# Mutating a nanobody against lithostathine-1-beta-like

Target, lithostathine-1-beta-like from Saccostrea cucullata (possibly one domain of it): MQTKLLFSIGIVFGLSTLTNSKKVCEAGWVPYGDYCYYFSKAIRTFNDAVPSCYGVSAVLVEPNTIAEERWMLLQSVVRGIKNIWIGVTDLLENHTFVYISNGNNVQEAYNNWDKGQPDPGNTEHCVALADEYKGWHDYSCGQKFHFVCKKPKN

Starting nanobody binder, numbered sequentially rather than by an antibody scheme: QVQLQESGGGLVQAGGSLRLSCAASGSISGIVKFDWDRQAPGKQRELVATIFGSGRTIYADSVKGRFTISRDNAKNTVYLQMNSLKPEDTAVYYCNAREFKRGGKIVRYWGQGTQVTVSS

Computed backbone of the complex, before any changes:
């Protein structure tokens, strides 16, 4: 019975805490790396998605690596989600796409623009990760897509 | 619509401290970033500090280590703690906020400004 009561073996691998306190995500959030992700049930405009994530102590996701982004796409596809808003827009800096969490130009950081993107037109100011293209496209910010909120594990 | 009102300015001796407040009249949940700017006589307005909706902060080089921007969402208020003040910090200080609006637009709201005067 004692070895079968190793109910928390996988739980205690993480940091040096001893209280089944491996960093986990709350119910409804999906762990990946050091972060928790919420894949929205609702679709919203970009401008509504951003504060929705703030409301749960998270941010609209800004993918940092191709591995994270591919994982997010897989999670989206299994949920029937084709497009997800990500935290990239040129609304803050005219004609320059930046991450909304820190204002950094995406051209100087990780990005995964699909071929020919962003569209050189002046009507698509918000960015979604699209399964069809396996990458970033700019869209009208008034489109309603699912969104992903990201926050650190506790 | 959000309206912004600054307070906390005044006259202070060099080396002193002041805390500016920027009170918002409505919910700040949709605000993407708050900035403190300043404008000295005869000069252009310059960015002093930024706090994003994420909580990330950015400072102008001239104030790093001396000024701290913060926000209290429960009070709908943004603060600028200004320490080790110099005569060069003398200016009108403005808060401003950016909010996403329907139709993919962004709107900027300005406060009326508060005078800070640092005497030598």
């Amino acid at each position: 019975m004692q070895t079968k009561l190793l109910f928390s073996i996988g739980i205690v691998f993480g940091l040096s805490t001893l209280t089944n306190s491996k960093k986990v995500c709350e119910a409804g959030w999906v762990p990946y790396g050091d972060y928790c992700y919420y894949f929205s049930k609702a679709i919203r405009t970009f401008n509504d998605a951003v504060p929705s994530c703030y409301g749960v102590s998270a941010v609209l996701v800004e993918p940092n690596t191709i591995a994270e982004e591919r994982w997010m796409l897989l999670q989206s596809v299994v949920r029937g989600i084709k497009n997800i808003w990500i935290g990239v827009t040129d609304l803050l800096e005219n004609h320059t796409f930046v991450y909304i969490s820190n204002g950094n130009n995406v051209q100087e950081a990780y990005n995964n623009w699909d071929k020919g993107q962003p569209d050189p037109g002046n009507t698509e100011h918000c960015v979604a990760l699209a399964d069809e293209y396996k990458g970033w496209h700019d869209y009208s910010c008034g489109q309603k897509f699912h969104f992903v909120c990201k926050k650190p594990k506790n | 619509q959000v309206q912004l009102q600054e307070s906390g300015g005044g006259l202070v001796q060099a080396g002193g401290s002041l805390r500016l407040s920027c009170a918002a009249s409505g919910s700040i949940s949709g605000i993407v970033k708050f900035d403190w700017d300043r404008q000295a006589p005869g000069k252009q307005r310059e960015l002093v500090a930024t706090i994003f909706g994420s909580g990330r902060t950015i400072y102008a080089d001239s104030v790093k280590g001396r000024f701290t921007i913060s926000r209290d969402n429960a009070k709908n208020t943004v603060y600028l703690q200004m320490n080790s003040l110099k005569p060069e910090d003398t200016a009108v200080y403005y808060c401003n906020a950016r909010e996403f609006k329907r139709g993919g637009k962004i709107v900027r709201y300005w406060g009326q400004g508060t005078q800070v005067t640092v005497s030598s």

All structures and binding effects here are computational predictions, not experimental measurements.

1. Q: The binder's Gly53, in CDR2, grazes target Tyr54. Is p.Gly53Lys expected to increase affinity? A: No; a large decrease is expected. The variant cannot be placed reliably on the target, perhaps because a charge suits this largely nonpolar patch poorly. The starting design remains the parent sequence, the best so far.

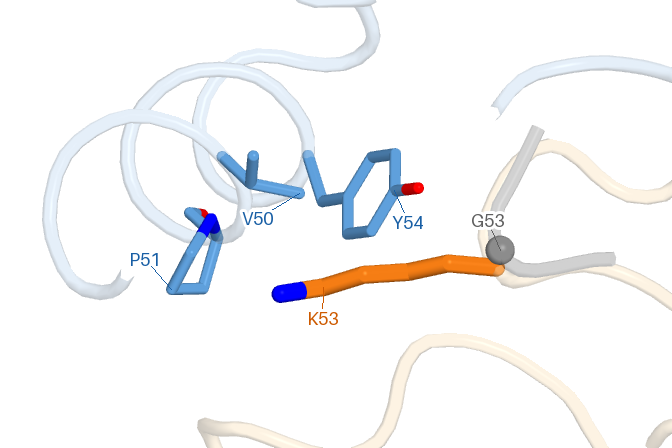
The p.Gly53Lys variant is laid onto the earlier pose near target Val50, Pro51 and Tyr54, with the old side chain gray, the new one orange and target residues blue. The close-ups each come from a single predicted structure, whose polar contacts are dashed; only those that persist from model to model count as bonds in the text.

2. Q: Gly53 skims target Tyr54, while CDR3's Ile106 rests on target Leu91 and Leu92. Would a variant with p.Gly53Tyr and p.Ile106Leu bind weaker than the parent sequence, or stronger? A: Much stronger, the prediction says, and both mutations are kept. Tyr53 lies against target Tyr54 and Val59, Leu106 keeps the leucine contacts, and CDR2 gains hydrogen bonds to the backbone of target Ser101 and Asn102. The ring plausibly covers exposed nonpolar surface, though neither mutation is tested alone.

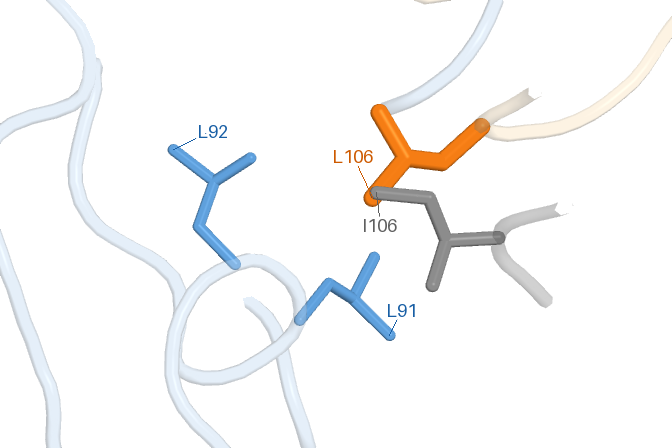
The p.Ile106Leu site is shown with target Leu91 and Leu92.

3. Q: Val32, in CDR1, touches target Tyr54, Leu92 and Ile100. Is p.Val32Tyr likely to strengthen binding? A: No, it is predicted to weaken it, so Val32 stays. Tyrosine reaches the same partners, but binder Ser54 loses its backbone-to-backbone hydrogen bond with target Ser101, and binder Arg56 leaves target Asn104. The added bulk may nudge CDR2 aside, despite a new bond from binder Tyr53 to the target's backbone.

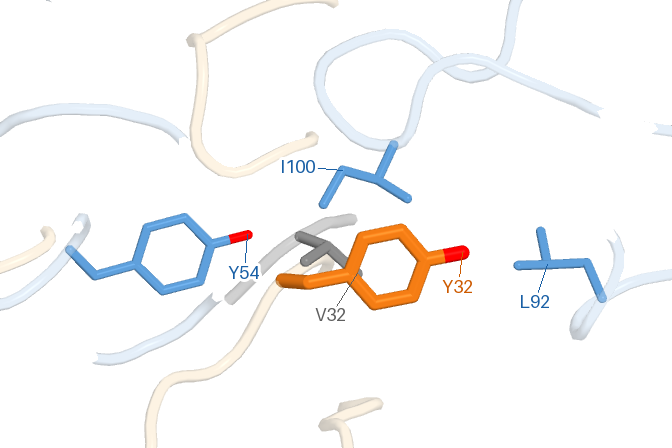
The p.Val32Tyr site is shown with target Tyr54, Leu92 and Ile100.

4. Q: Tyr53 covers target Tyr54 and Val59, and CDR3's Lys101 brushes target Asn47 and Asp48. Good or bad for binding: p.Tyr53Phe with p.Lys101Gly? A: Neither, as modelled, and the parent sequence stands. Phe53 keeps the same contacts, and Gly101 hydrogen-bonds to target Asn47 through its backbone. The tyrosine hydroxyl and the lysine side chain both seem dispensable.

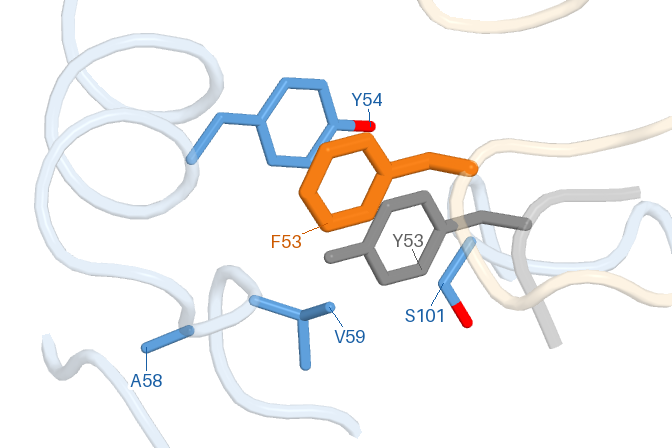
The p.Tyr53Phe site is shown with target Tyr54, Ala58, Val59 and Ser101.

5. Q: CDR1's Ser29 lightly touches target Pro51 and Tyr54, and CDR2's Phe52 lies along the target loop from Ser101 to Gly103. Are p.Ser29Gly and p.Phe52Ser expected to increase affinity? A: No; a large decrease is expected, and both are dropped. No dependable binding arrangement emerges. Losing the ring is the likelier cause, though glycine could also loosen CDR1.

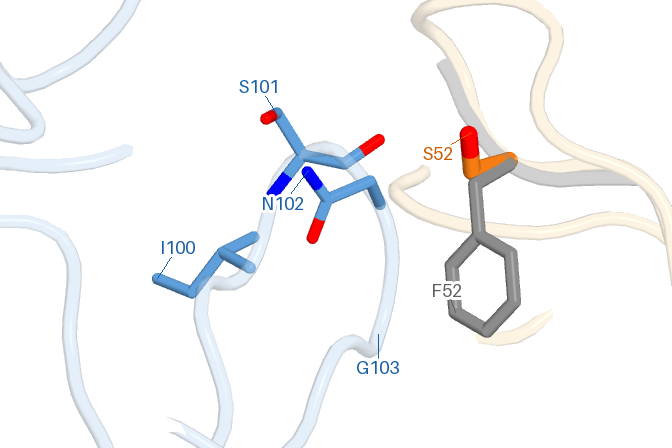
The p.Phe52Ser variant is laid onto the earlier pose beside target Ile100, Ser101, Asn102 and Gly103.

6. Q: Phe52 still sits against target Ser101, Asn102 and Gly103. Would the p.Phe52Trp variant bind weaker or stronger? A: Stronger, by prediction, and it becomes the parent sequence. Tryptophan keeps those contacts and extends to target Leu92 and Ile100, although binder Val32 lets go of the latter. Its broader ring probably buries more hydrophobic surface.

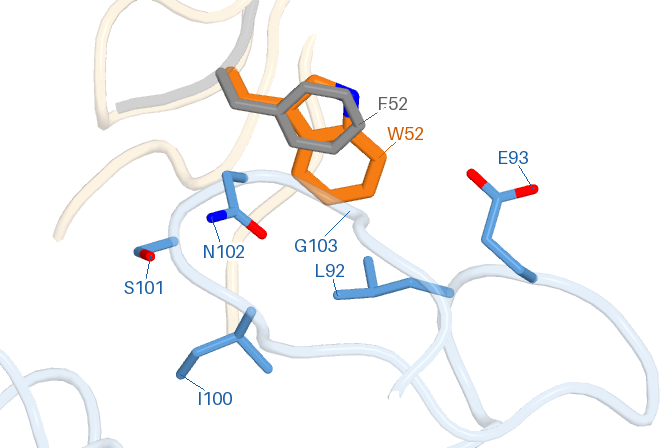
The p.Phe52Trp site is shown with target Leu92, Glu93 and Ile100 through Gly103.

7. Q: Ser29 now contacts target Pro51, and Trp52 spans target Leu92 and Ile100 through Gly103. Is p.Ser29Thr with p.Trp52Phe likely to strengthen binding? A: No, the pair is predicted to weaken it and is discarded. Thr29 only skims the target, and Phe52 falls short of target Leu92 and Ile100. This fits the previous step, though threonine may share the blame.

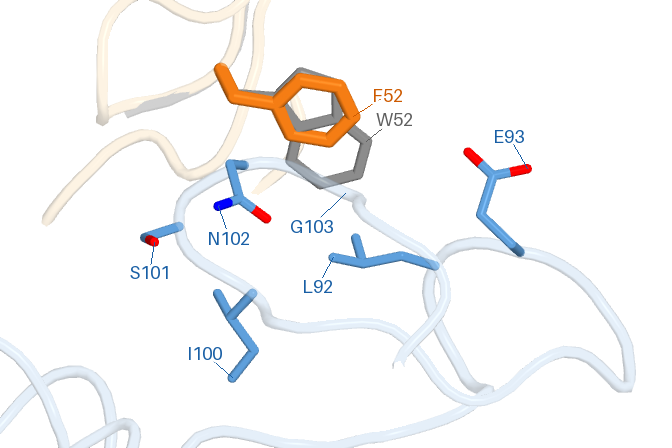
The p.Trp52Phe site is shown with target Leu92, Glu93 and Ile100 through Gly103.

8. Q: CDR1's Gly30 grazes target Tyr54, while CDR3's Arg102 touches target Pro51 and sits near the like charge of target Arg44. Good or bad for binding: p.Gly30Ala with p.Arg102Tyr? A: Good, as modelled, and both carry forward. Ala30 nestles against Val50, Pro51 and Tyr54 on a target helix, and Tyr102 leans on target Asp48 and Pro51. A snug methyl group and relief from charge repulsion could each contribute.

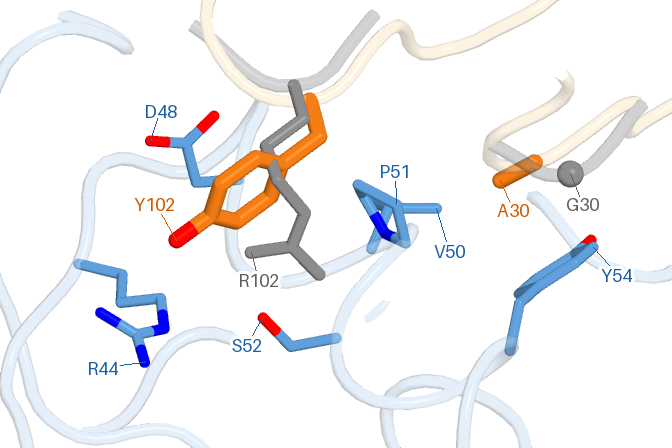
The p.Arg102Tyr and p.Gly30Ala sites are shown with target Arg44, Asp48, Val50, Pro51, Ser52 and Tyr54.

9. Q: Trp52 covers target Leu92 and Ile100 through Gly103, and CDR3's Phe100 meets target Phe46, Asn47, Val50, Leu91 and Ile100. Are p.Trp52Leu and p.Phe100Lys expected to increase affinity? A: No; a large decrease is expected, and neither is kept. The variant finds no convincing position on the target. Both rings are gone and a charge faces a mostly hydrophobic pocket, so either mutation could be responsible.

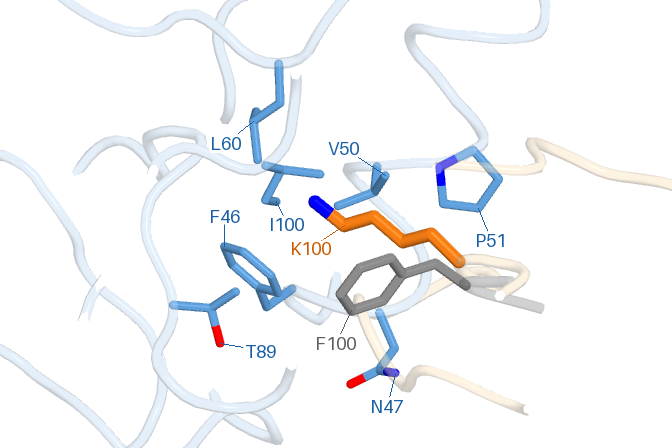
The p.Phe100Lys variant is laid onto the earlier pose among target residues including Phe46, Asn47, Val50 and Ile100.

10. Q: Trp52 holds those same contacts, and the backbone of CDR3's Gly103 hydrogen-bonds to target Asp48. Would a variant with p.Trp52Tyr and p.Gly103Lys bind weaker or stronger? A: Probably neither; the prediction is roughly equal, so the parent sequence stays. Tyr52 gives up target Leu92 and Ile100 but hydrogen-bonds to target Glu93, which may compensate. Lys103 preserves the backbone bond.

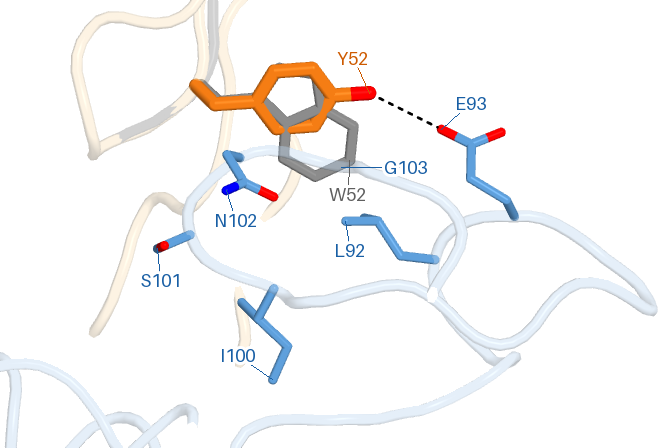
The p.Trp52Tyr site is shown with target Leu92, Glu93 and Ile100 through Gly103.

11. Q: CDR2's Ser54 hydrogen-bonds to the backbone of target Ser101 through both its side chain and its backbone. Is p.Ser54Gln likely to strengthen binding? A: No, it is predicted to be neutral and is not adopted. Glutamine loses the side-chain bond but keeps the backbone pairing. New bonds from binder Tyr53 and Arg56 to the same target loop may balance the loss.

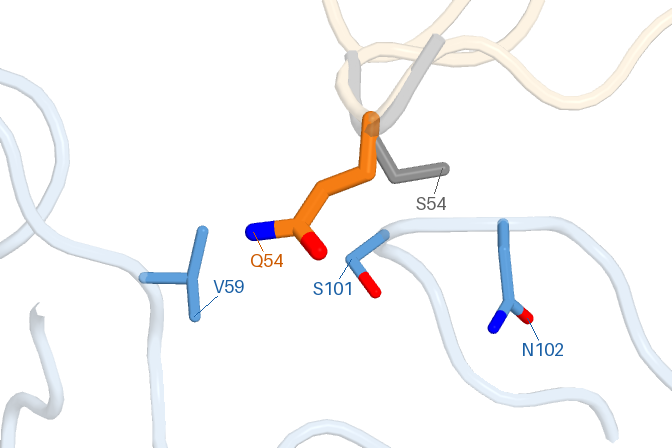
The p.Ser54Gln site is shown with target Val59, Ser101 and Asn102.

12. Q: Ala30 fits against target Val50, Pro51 and Tyr54, and Tyr53 against target Tyr54 and Val59. Good or bad for binding: p.Ala30Gly with p.Tyr53Ser? A: Bad, as modelled, and both are set aside. Gly30 makes only glancing contact, and Ser53 trades the ring's contacts for a hydrogen bond to the backbone of target Ser101. Even with new hydrogen bonds from CDR3, the lost nonpolar contact apparently goes unrepaid.

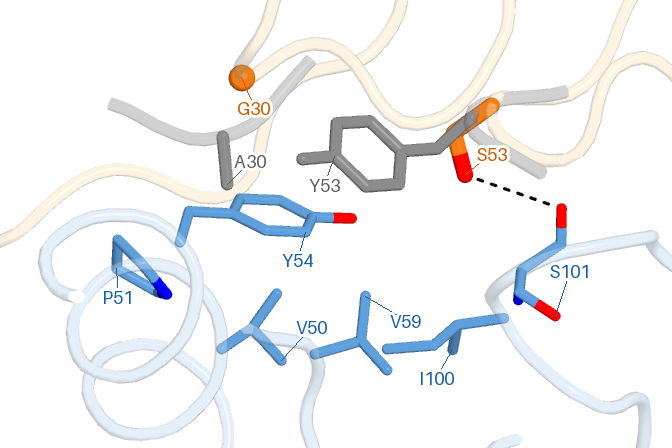
The p.Tyr53Ser and p.Ala30Gly sites are shown with target Val50, Pro51, Tyr54, Val59, Ile100 and Ser101.

13. Q: Ala30 has the same helix contacts, and CDR3's Lys105 brushes target Asn47. Are p.Ala30Asp and p.Lys105Leu expected to increase affinity? A: No; a decrease is expected, and the parent sequence is unchanged. Asp30 keeps target Tyr54 but loses Val50 and Pro51, while Leu105 stays peripheral. A carboxylate on this nonpolar spot is the likelier problem, though it is not isolated.

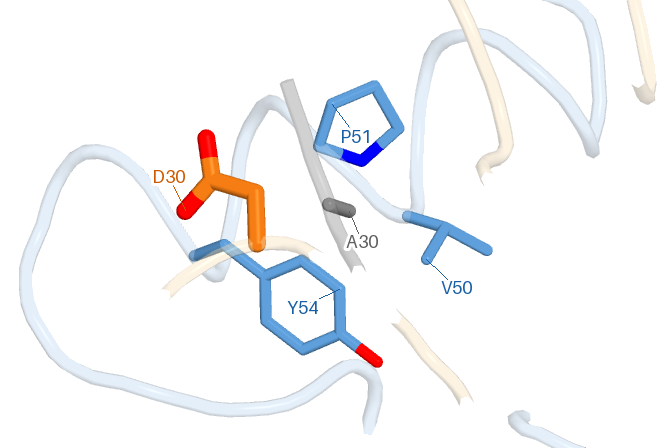
The p.Ala30Asp site is shown with target Val50, Pro51 and Tyr54.

14. Q: Phe100 occupies the pocket of target Phe46, Asn47, Val50, Leu91 and Ile100. Would the p.Phe100Asp variant bind weaker or stronger? A: Weaker, by prediction, so Phe100 stays. Aspartate hydrogen-bonds to target Asn47 and still touches Val50, but loses Phe46, Leu91 and Ile100. The polar bond seems a poor exchange for hydrophobic burial.

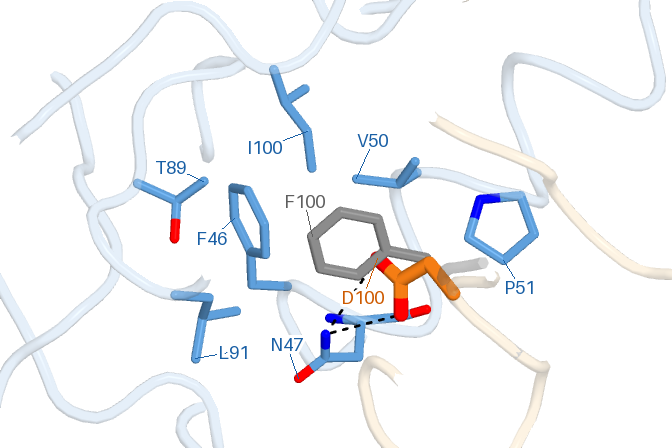
The p.Phe100Asp site is shown with target residues including Phe46, Asn47, Val50, Leu91 and Ile100.

15. Q: Trp52 bridges target Leu92 and the stretch from Ile100 to Gly103. Is p.Trp52Ser likely to strengthen binding? A: No, it is predicted to weaken it greatly and is rejected. The modelled complex becomes unreliable with this mutation alone, which suggests that the interface depends on a large ring here.

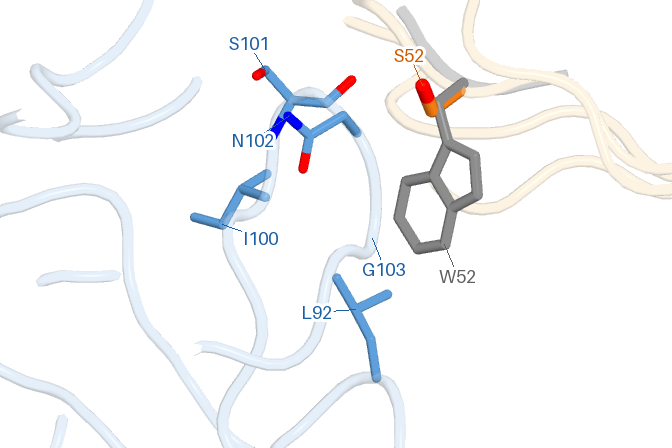
The p.Trp52Ser variant is laid onto the earlier pose beside target Leu92 and Ile100 through Gly103.

16. Q: CDR1's Ile31 just reaches target Tyr54, and Tyr102 rests on target Asp48 and Pro51. Good or bad for binding: p.Ile31Leu with p.Tyr102Phe? A: Neither, as modelled, and the parent sequence is retained. Leu31 remains marginal, while Phe102 keeps both contacts and adds target Arg44. The hydroxyl at binder position 102 appears to matter little.

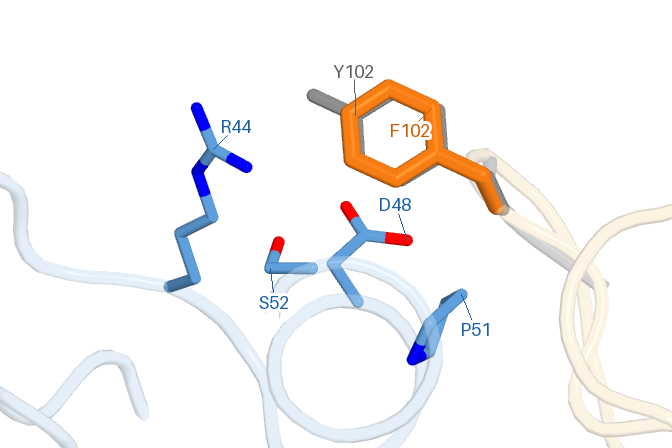
The p.Tyr102Phe site is shown with target Arg44, Asp48, Pro51 and Ser52.

The best design comes from step 8 and carries p.Gly30Ala, p.Phe52Trp, p.Gly53Tyr, p.Arg102Tyr and p.Ile106Leu. It is predicted to bind far better than the starting nanobody, with a confidently modelled interface.

Final sequence: QVQLQESGGGLVQAGGSLRLSCAASGSISAIVKFDWDRQAPGKQRELVATIWYSGRTIYADSVKGRFTISRDNAKNTVYLQMNSLKPEDTAVYYCNAREFKYGGKLVRYWGQGTQVTVSS

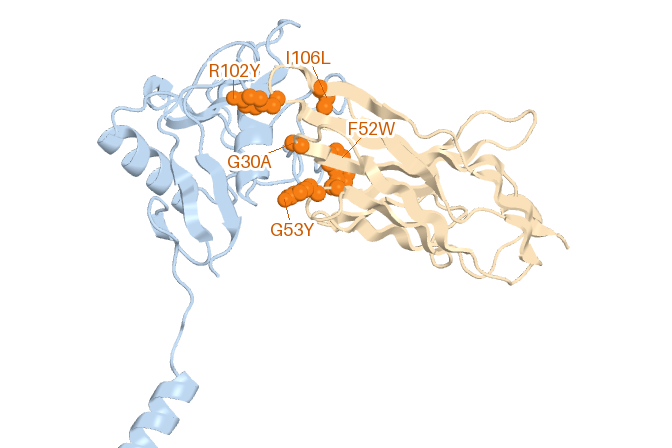
The whole final complex shows the target in pale blue, the binder in pale orange and the side chains that differ from the start as orange spheres.

For this target, the predictions favor aromatic rings at binder positions 52, 53, 100 and 102. Position 52 does best with tryptophan, reaching from target Leu92 to the Ile100 to Gly103 loop, though tyrosine may serve. Position 100 suits phenylalanine, in the pocket lined by target Phe46, Val50, Leu91 and Ile100. Tyrosine and phenylalanine look interchangeable at 53, against target Tyr54 and Val59, and at 102, against target Asp48 and Pro51.

Around these rings, the predictions favor small nonpolar side chains at binder positions 30 and 32, an aliphatic one at 106 over target Leu91 and Leu92, and intact CDR2 hydrogen bonds to the target's Ser101 loop. They argue against a small side chain at 52, a bulky ring at 32, and charge at 53, 100 and probably 30.